The binder, an antibody Fv, covered a surface of a BrnT family toxin from Alphaproteobacteria where helices, strands and loops met. The strands contributed hydrophobic side chains, while the helices supplied most of the charged ones.

Target sequence: MTFEWDDEKNTSNVAKHGLSFETACRIFEGVVISASDDRFDYGEVRTNSIGAIDGVAIVVVTHTDRNGRIRLISARPAKRKERARYAQALQERAQPG

Starting design: VH: QVQLQESGPGLVKPSETLSLTCTVSGFSIDDAIIHWVRQAPGKGLEWLGVINGGGLTFYNTPFTSRLTISVDTSKNQFSLKLSSVTAADTAVYYCARGFVDAIDHWGQGTLVTVSS VL: EIVLTQSPDFQSVTPKEKVTITCRASQSVGILLHWYQQKPDQSPKLLIKHASLLQSGIPSRFSGSGSGTDFTLTINSLEAEDAATYYCQQSLRIPFTFGQGTKLEIK

The site comprised target V14, G18 to S20, E22, T23, R26 and E29, the stretch from I53 to V59, and P77, R80 and R83. All structures were modeled, and every binding outcome is a prediction drawn from them rather than a measurement. Each variant was made from, and ranked against, the best design so far. Numbering is sequential along each chain and follows no antibody scheme.

## Heavy-chain F99R

With heavy-chain F99R, predicted binding went down. In CDR-H3, the phenylalanine had rested against target L19, A57, V59 and P77, whereas the arginine variant could not be placed reliably. This hydrophobic patch probably offered a long, charged side chain little compensation for losing water.

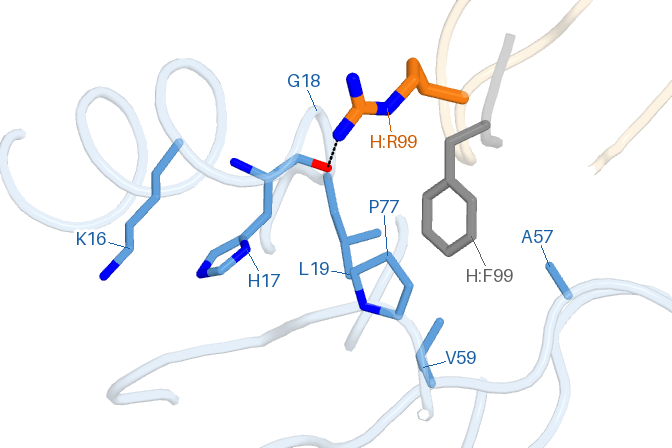
Heavy-chain F99R, old side chain gray and new orange, with target residues including L19, A57, V59 and P77 in blue. These views use one predicted model apiece and draw its polar contacts as dashes; only those that persist from model to model count as bonds in the text.

## Heavy-chain N52I

The heavy-chain N52I form was predicted to grip the target far less tightly. This CDR-H2 asparagine had both touched target V56 and hydrogen-bonded to its backbone. No dependable pose emerged with isoleucine, whose side chain cannot form that bond.

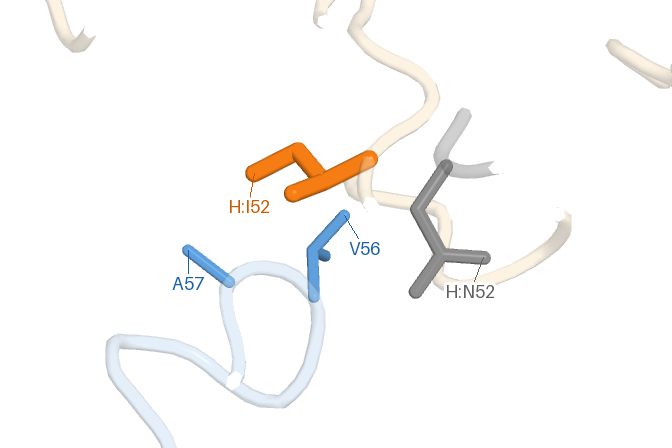
Heavy-chain N52I, laid onto the earlier design's pose, near target V56 and A57.

## Heavy-chain N52W

Heavy-chain N52W made for a much worse predicted binder. Its placement was also uncertain. Tryptophan can donate a hydrogen bond, but its large ring probably could not approach the backbone of target V56 as the small amide had.

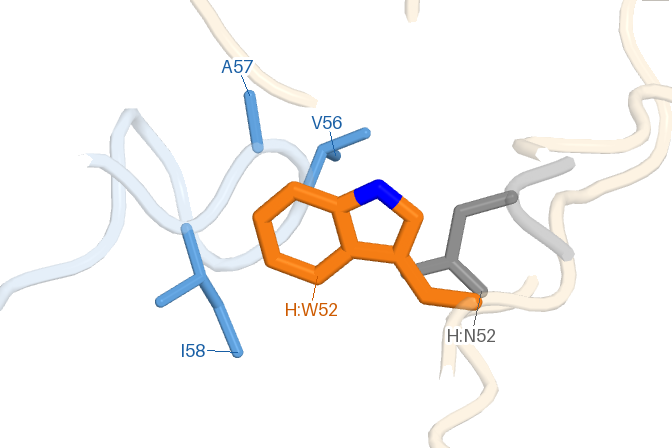
Heavy-chain N52W with target V56, A57 and I58.

## Light-chain S91F

For the binder carrying light-chain S91F, modeled association was less favorable than for the starting design. The CDR-L3 serine had only grazed target T23, and the variant had no well-defined pose. So faint a contact did not explain the loss, although the ring may have crowded its surroundings.

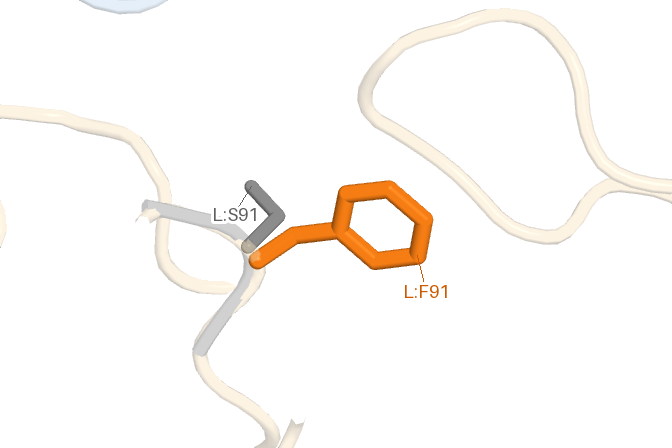
Light-chain S91F, with no target residue close enough to be drawn.

## Heavy-chain D101L

Predicted binding deteriorated with heavy-chain D101L. The CDR-H3 aspartate had been in marginal contact with target G18, L19 and S20, and the leucine variant could not be positioned with confidence. A polar group may have suited the backbone and serine hydroxyl of this target loop better.

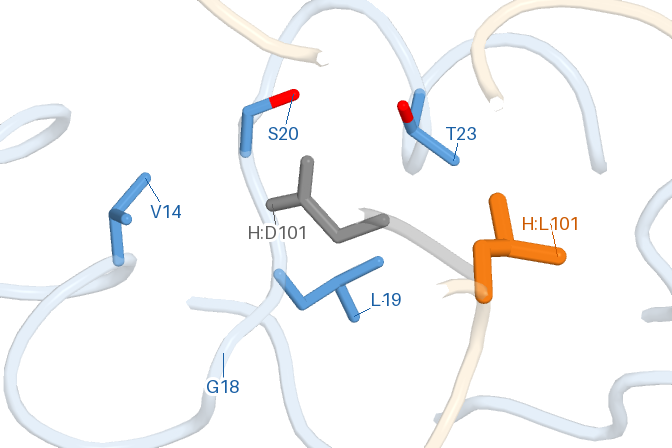
Heavy-chain D101L with target V14, G18, L19, S20 and T23.

## Heavy-chain F99W

Heavy-chain F99W pushed computed binding downward. Tryptophan kept the contacts with target V59 and P77 but lost those with L19 and A57. The larger ring apparently fitted the patch less well, so hydrophobic character alone did not suffice.

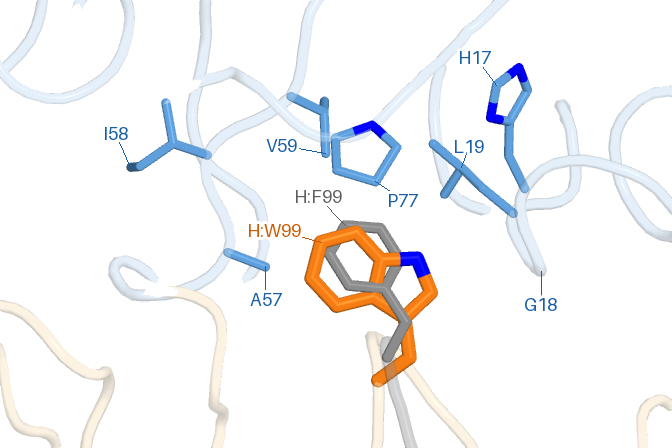
Heavy-chain F99W near target L19, A57, V59 and P77.

## Light-chain I94Y

With light-chain I94Y, predicted binding rose sharply. The CDR-L3 isoleucine had lain against target D54 alone. Tyrosine retained that contact, added a backbone hydrogen bond with D54 and reached target V56. Its broad ring probably bridged the two residues and seated the loop more closely. This became the best design so far, and Y94 was carried forward.

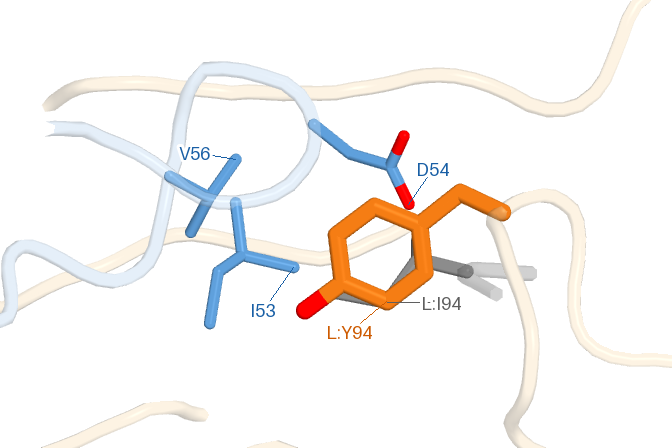
Light-chain I94Y with target I53, D54 and V56.

## Heavy-chain N52L

The heavy-chain N52L form was expected to hold the target much more loosely. As with the other replacements here, its pose was unresolved. Leucine resembles asparagine in shape, which pointed to the lost hydrogen bond with the target V56 backbone, more than bulk, as the shared cause.

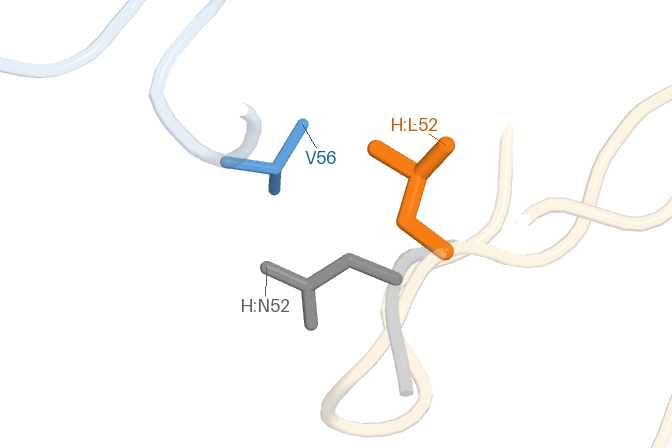
Heavy-chain N52L beside target V56.

## Heavy-chain D101L with light-chain Y94

On the new background, heavy-chain D101L made for a far worse predicted binder. Here the aspartate had hydrogen-bonded to target T23, whereas leucine simply leaned on target G18 and T23. Nonpolar packing seemed a poor substitute for the polar interaction.

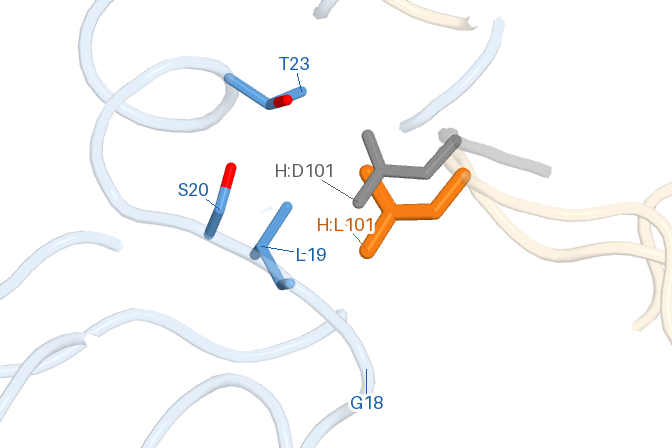
Heavy-chain D101L with target G18, L19, S20 and T23.

## Light-chain I31Y

For light-chain I31Y, modeled association was on par with the best design so far. The CDR-L1 isoleucine had packed against target E22, which tyrosine only brushed. That contact apparently contributed little, and the mutation was not retained.

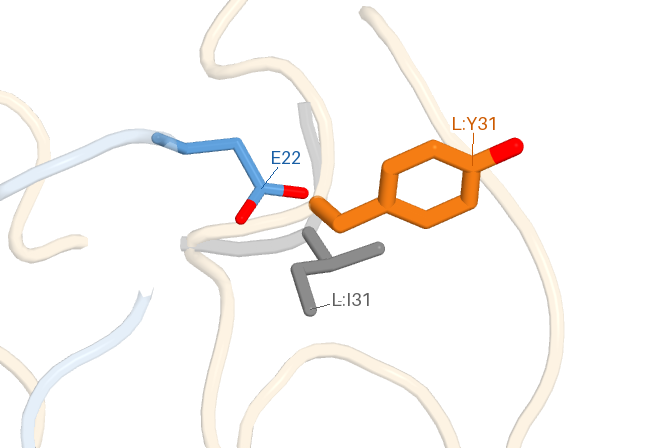
Light-chain I31Y beside target E22.

## Light-chain R93S

Predicted binding deteriorated greatly with light-chain R93S. The CDR-L3 arginine had formed a salt bridge with target E29 and lain against target R26, despite their like charges. Serine made only glancing contact with target R26 and D54. Losing the bridge and the packing presumably outweighed any relief from repulsion.

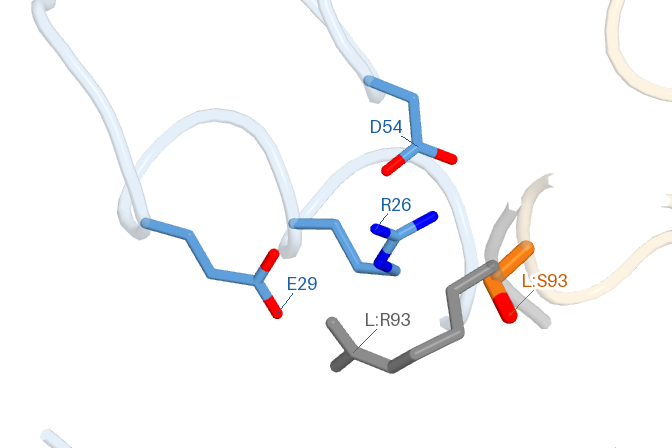
Light-chain R93S with target R26, E29 and D54.

## Light-chain R93F

Light-chain R93F drove computed binding steeply downward. Phenylalanine preserved the packing against target R26 but could not pair with target E29, suggesting that the salt bridge was the more valuable interaction.

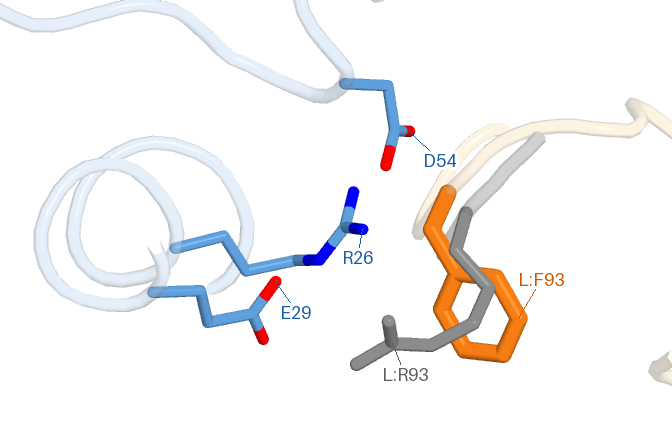
Light-chain R93F near target R26, E29 and D54.

## Heavy-chain T57L

With heavy-chain T57L, predicted binding stayed about level. Both threonine and leucine merely skimmed target V56 from CDR-H2, so the added hydrophobic surface probably went unused. Threonine was kept.

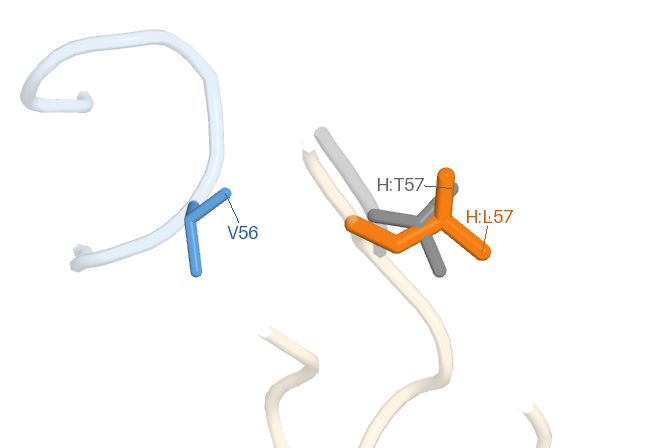
Heavy-chain T57L beside target V56.

## Light-chain R93Q

The light-chain R93Q form was predicted to grip far less tightly. Glutamine scarcely reached target R26 and D54 and, being neutral, made no salt bridge with target E29. Small, aromatic and longer polar replacements had all fared poorly, consistent with a need for positive charge.

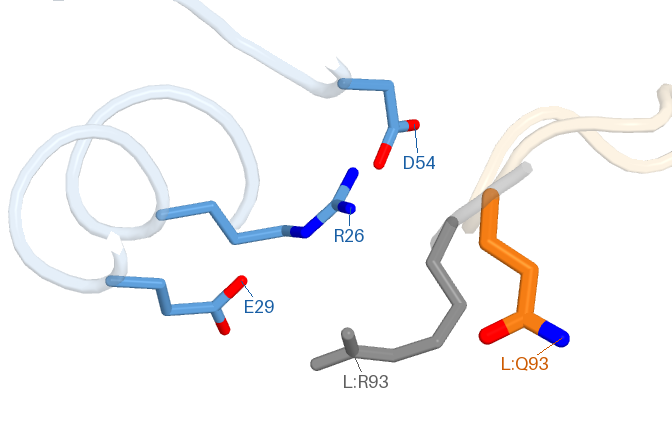
Light-chain R93Q with target R26, E29 and D54.

## Light-chain I31K

Light-chain I31K made for a binder of essentially unchanged predicted affinity. Lysine loosened the contact with target E22 and formed no salt bridge, despite its complementary charge. Elsewhere, heavy-chain D101 gained a hydrogen bond to the backbone of target S20, without net benefit. Isoleucine remained.

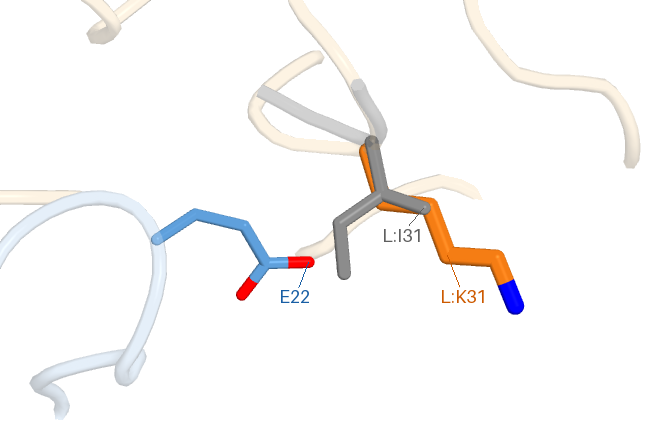
Light-chain I31K beside target E22.

## Heavy-chain F99P

For heavy-chain F99P, modeled association was favored over the best design so far. Phenylalanine, which in this background contacted target L19 and P77, gave way to a proline resting on target G18. Nearby, heavy-chain D101 gained a backbone-to-backbone hydrogen bond with target G18, packing against L19 and a hydrogen bond to the S20 backbone. Unlike the bulky arginine and tryptophan, compact, rigid proline may have shaped CDR-H3 to lie closer to the target loop. P99 was carried forward with light-chain Y94.

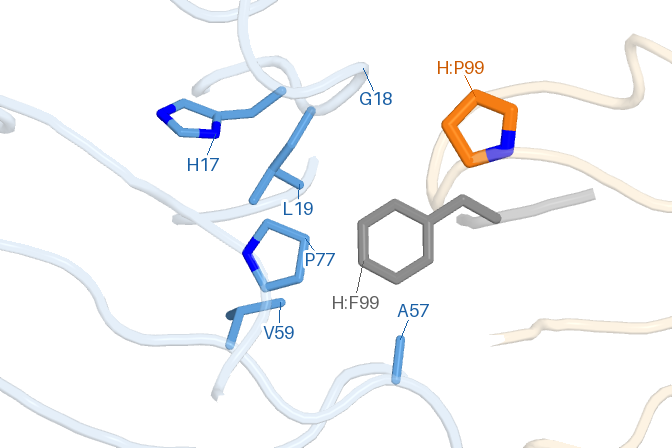
Heavy-chain F99P near target G18, L19 and P77.

## Heavy-chain G54D

Predicted binding improved with heavy-chain G54D. The CDR-H2 glycine had made no persistent contact, whereas aspartate met target R83 and formed a salt bridge with it. Heavy-chain L56 also came to rest against target I58. The new charge pair was the likeliest source of the gain, perhaps helped by this packing, and the mutation was retained.

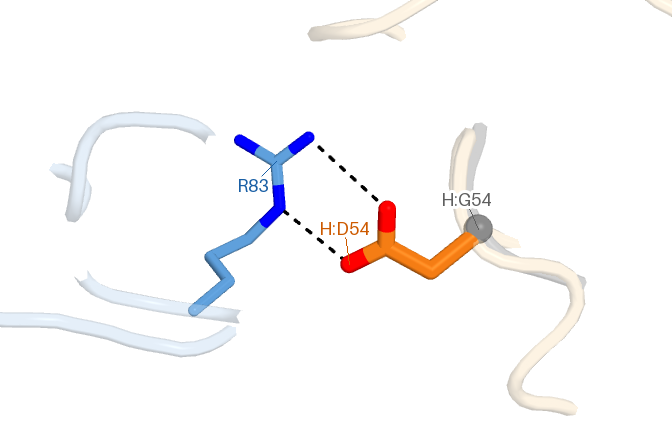
Heavy-chain G54D beside target R83.

## Light-chain Y94R

Light-chain Y94R pushed computed binding downward. Arginine kept the packing and backbone hydrogen bond with target D54 and even added a salt bridge there, but it lost target V56 and brought positive charge near target R26. In the heavy chain, N52 and L56 lost their packing against target V56 and I58, respectively, while D30 gained contact with target R80 and a salt bridge to R83, and I33 met target A57. The lost packing and added repulsion appeared to outweigh these gains, and tyrosine was kept.

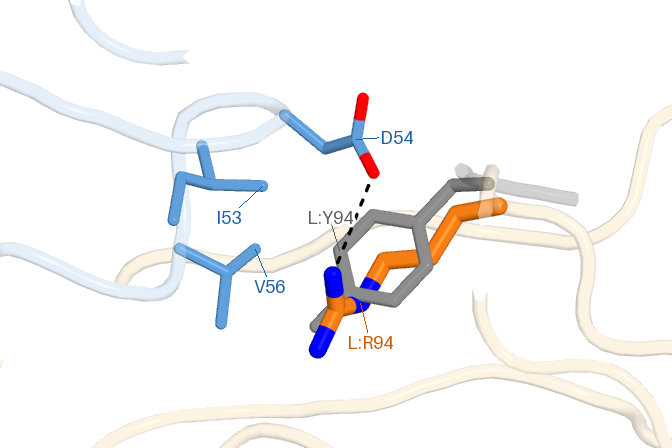
Light-chain Y94R with target I53, D54 and V56.

## Overall ranking and preferences of the target

The best design overall combined light-chain I94Y with heavy-chain F99P and G54D. Its interface was modeled with confidence, and it was predicted to bind far better than the starting design.

Final design: VH: QVQLQESGPGLVKPSETLSLTCTVSGFSIDDAIIHWVRQAPGKGLEWLGVINGDGLTFYNTPFTSRLTISVDTSKNQFSLKLSSVTAADTAVYYCARGPVDAIDHWGQGTLVTVSS VL: EIVLTQSPDFQSVTPKEKVTITCRASQSVGILLHWYQQKPDQSPKLLIKHASLLQSGIPSRFSGSGSGTDFTLTINSLEAEDAATYYCQQSLRYPFTFGQGTKLEIK

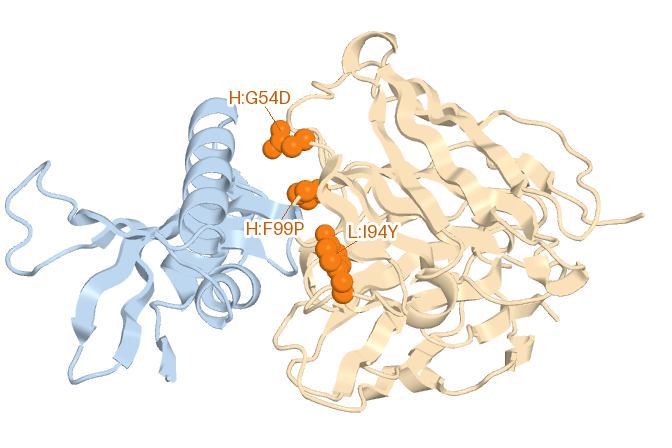
The final complex, with the target pale blue, the binder pale orange and side chains that differ from the start as orange spheres.

Around target D54 and V56, the predictions favored tyrosine at light-chain 94, spanning both residues, and asparagine at heavy-chain 52, bonded to the V56 backbone. Along target G18 to T23, they favored a compact proline at heavy-chain 99 and a hydrogen-bonding aspartate at heavy-chain 101. They also favored two charge pairs: arginine at light-chain 93 with target E29, and aspartate at heavy-chain 54 with target R83, which heavy-chain D30 and D31 engaged as well.

Light-chain 31 and heavy-chain 57 tolerated the mutations tried. The predictions argued against hydrophobic replacements at heavy-chain 52 and 101, neutral residues at light-chain 93, phenylalanine at light-chain 91, and arginine or tryptophan at heavy-chain 99. They likewise disfavored arginine at light-chain 94, where an extra salt bridge came with lost packing and a like charge nearby.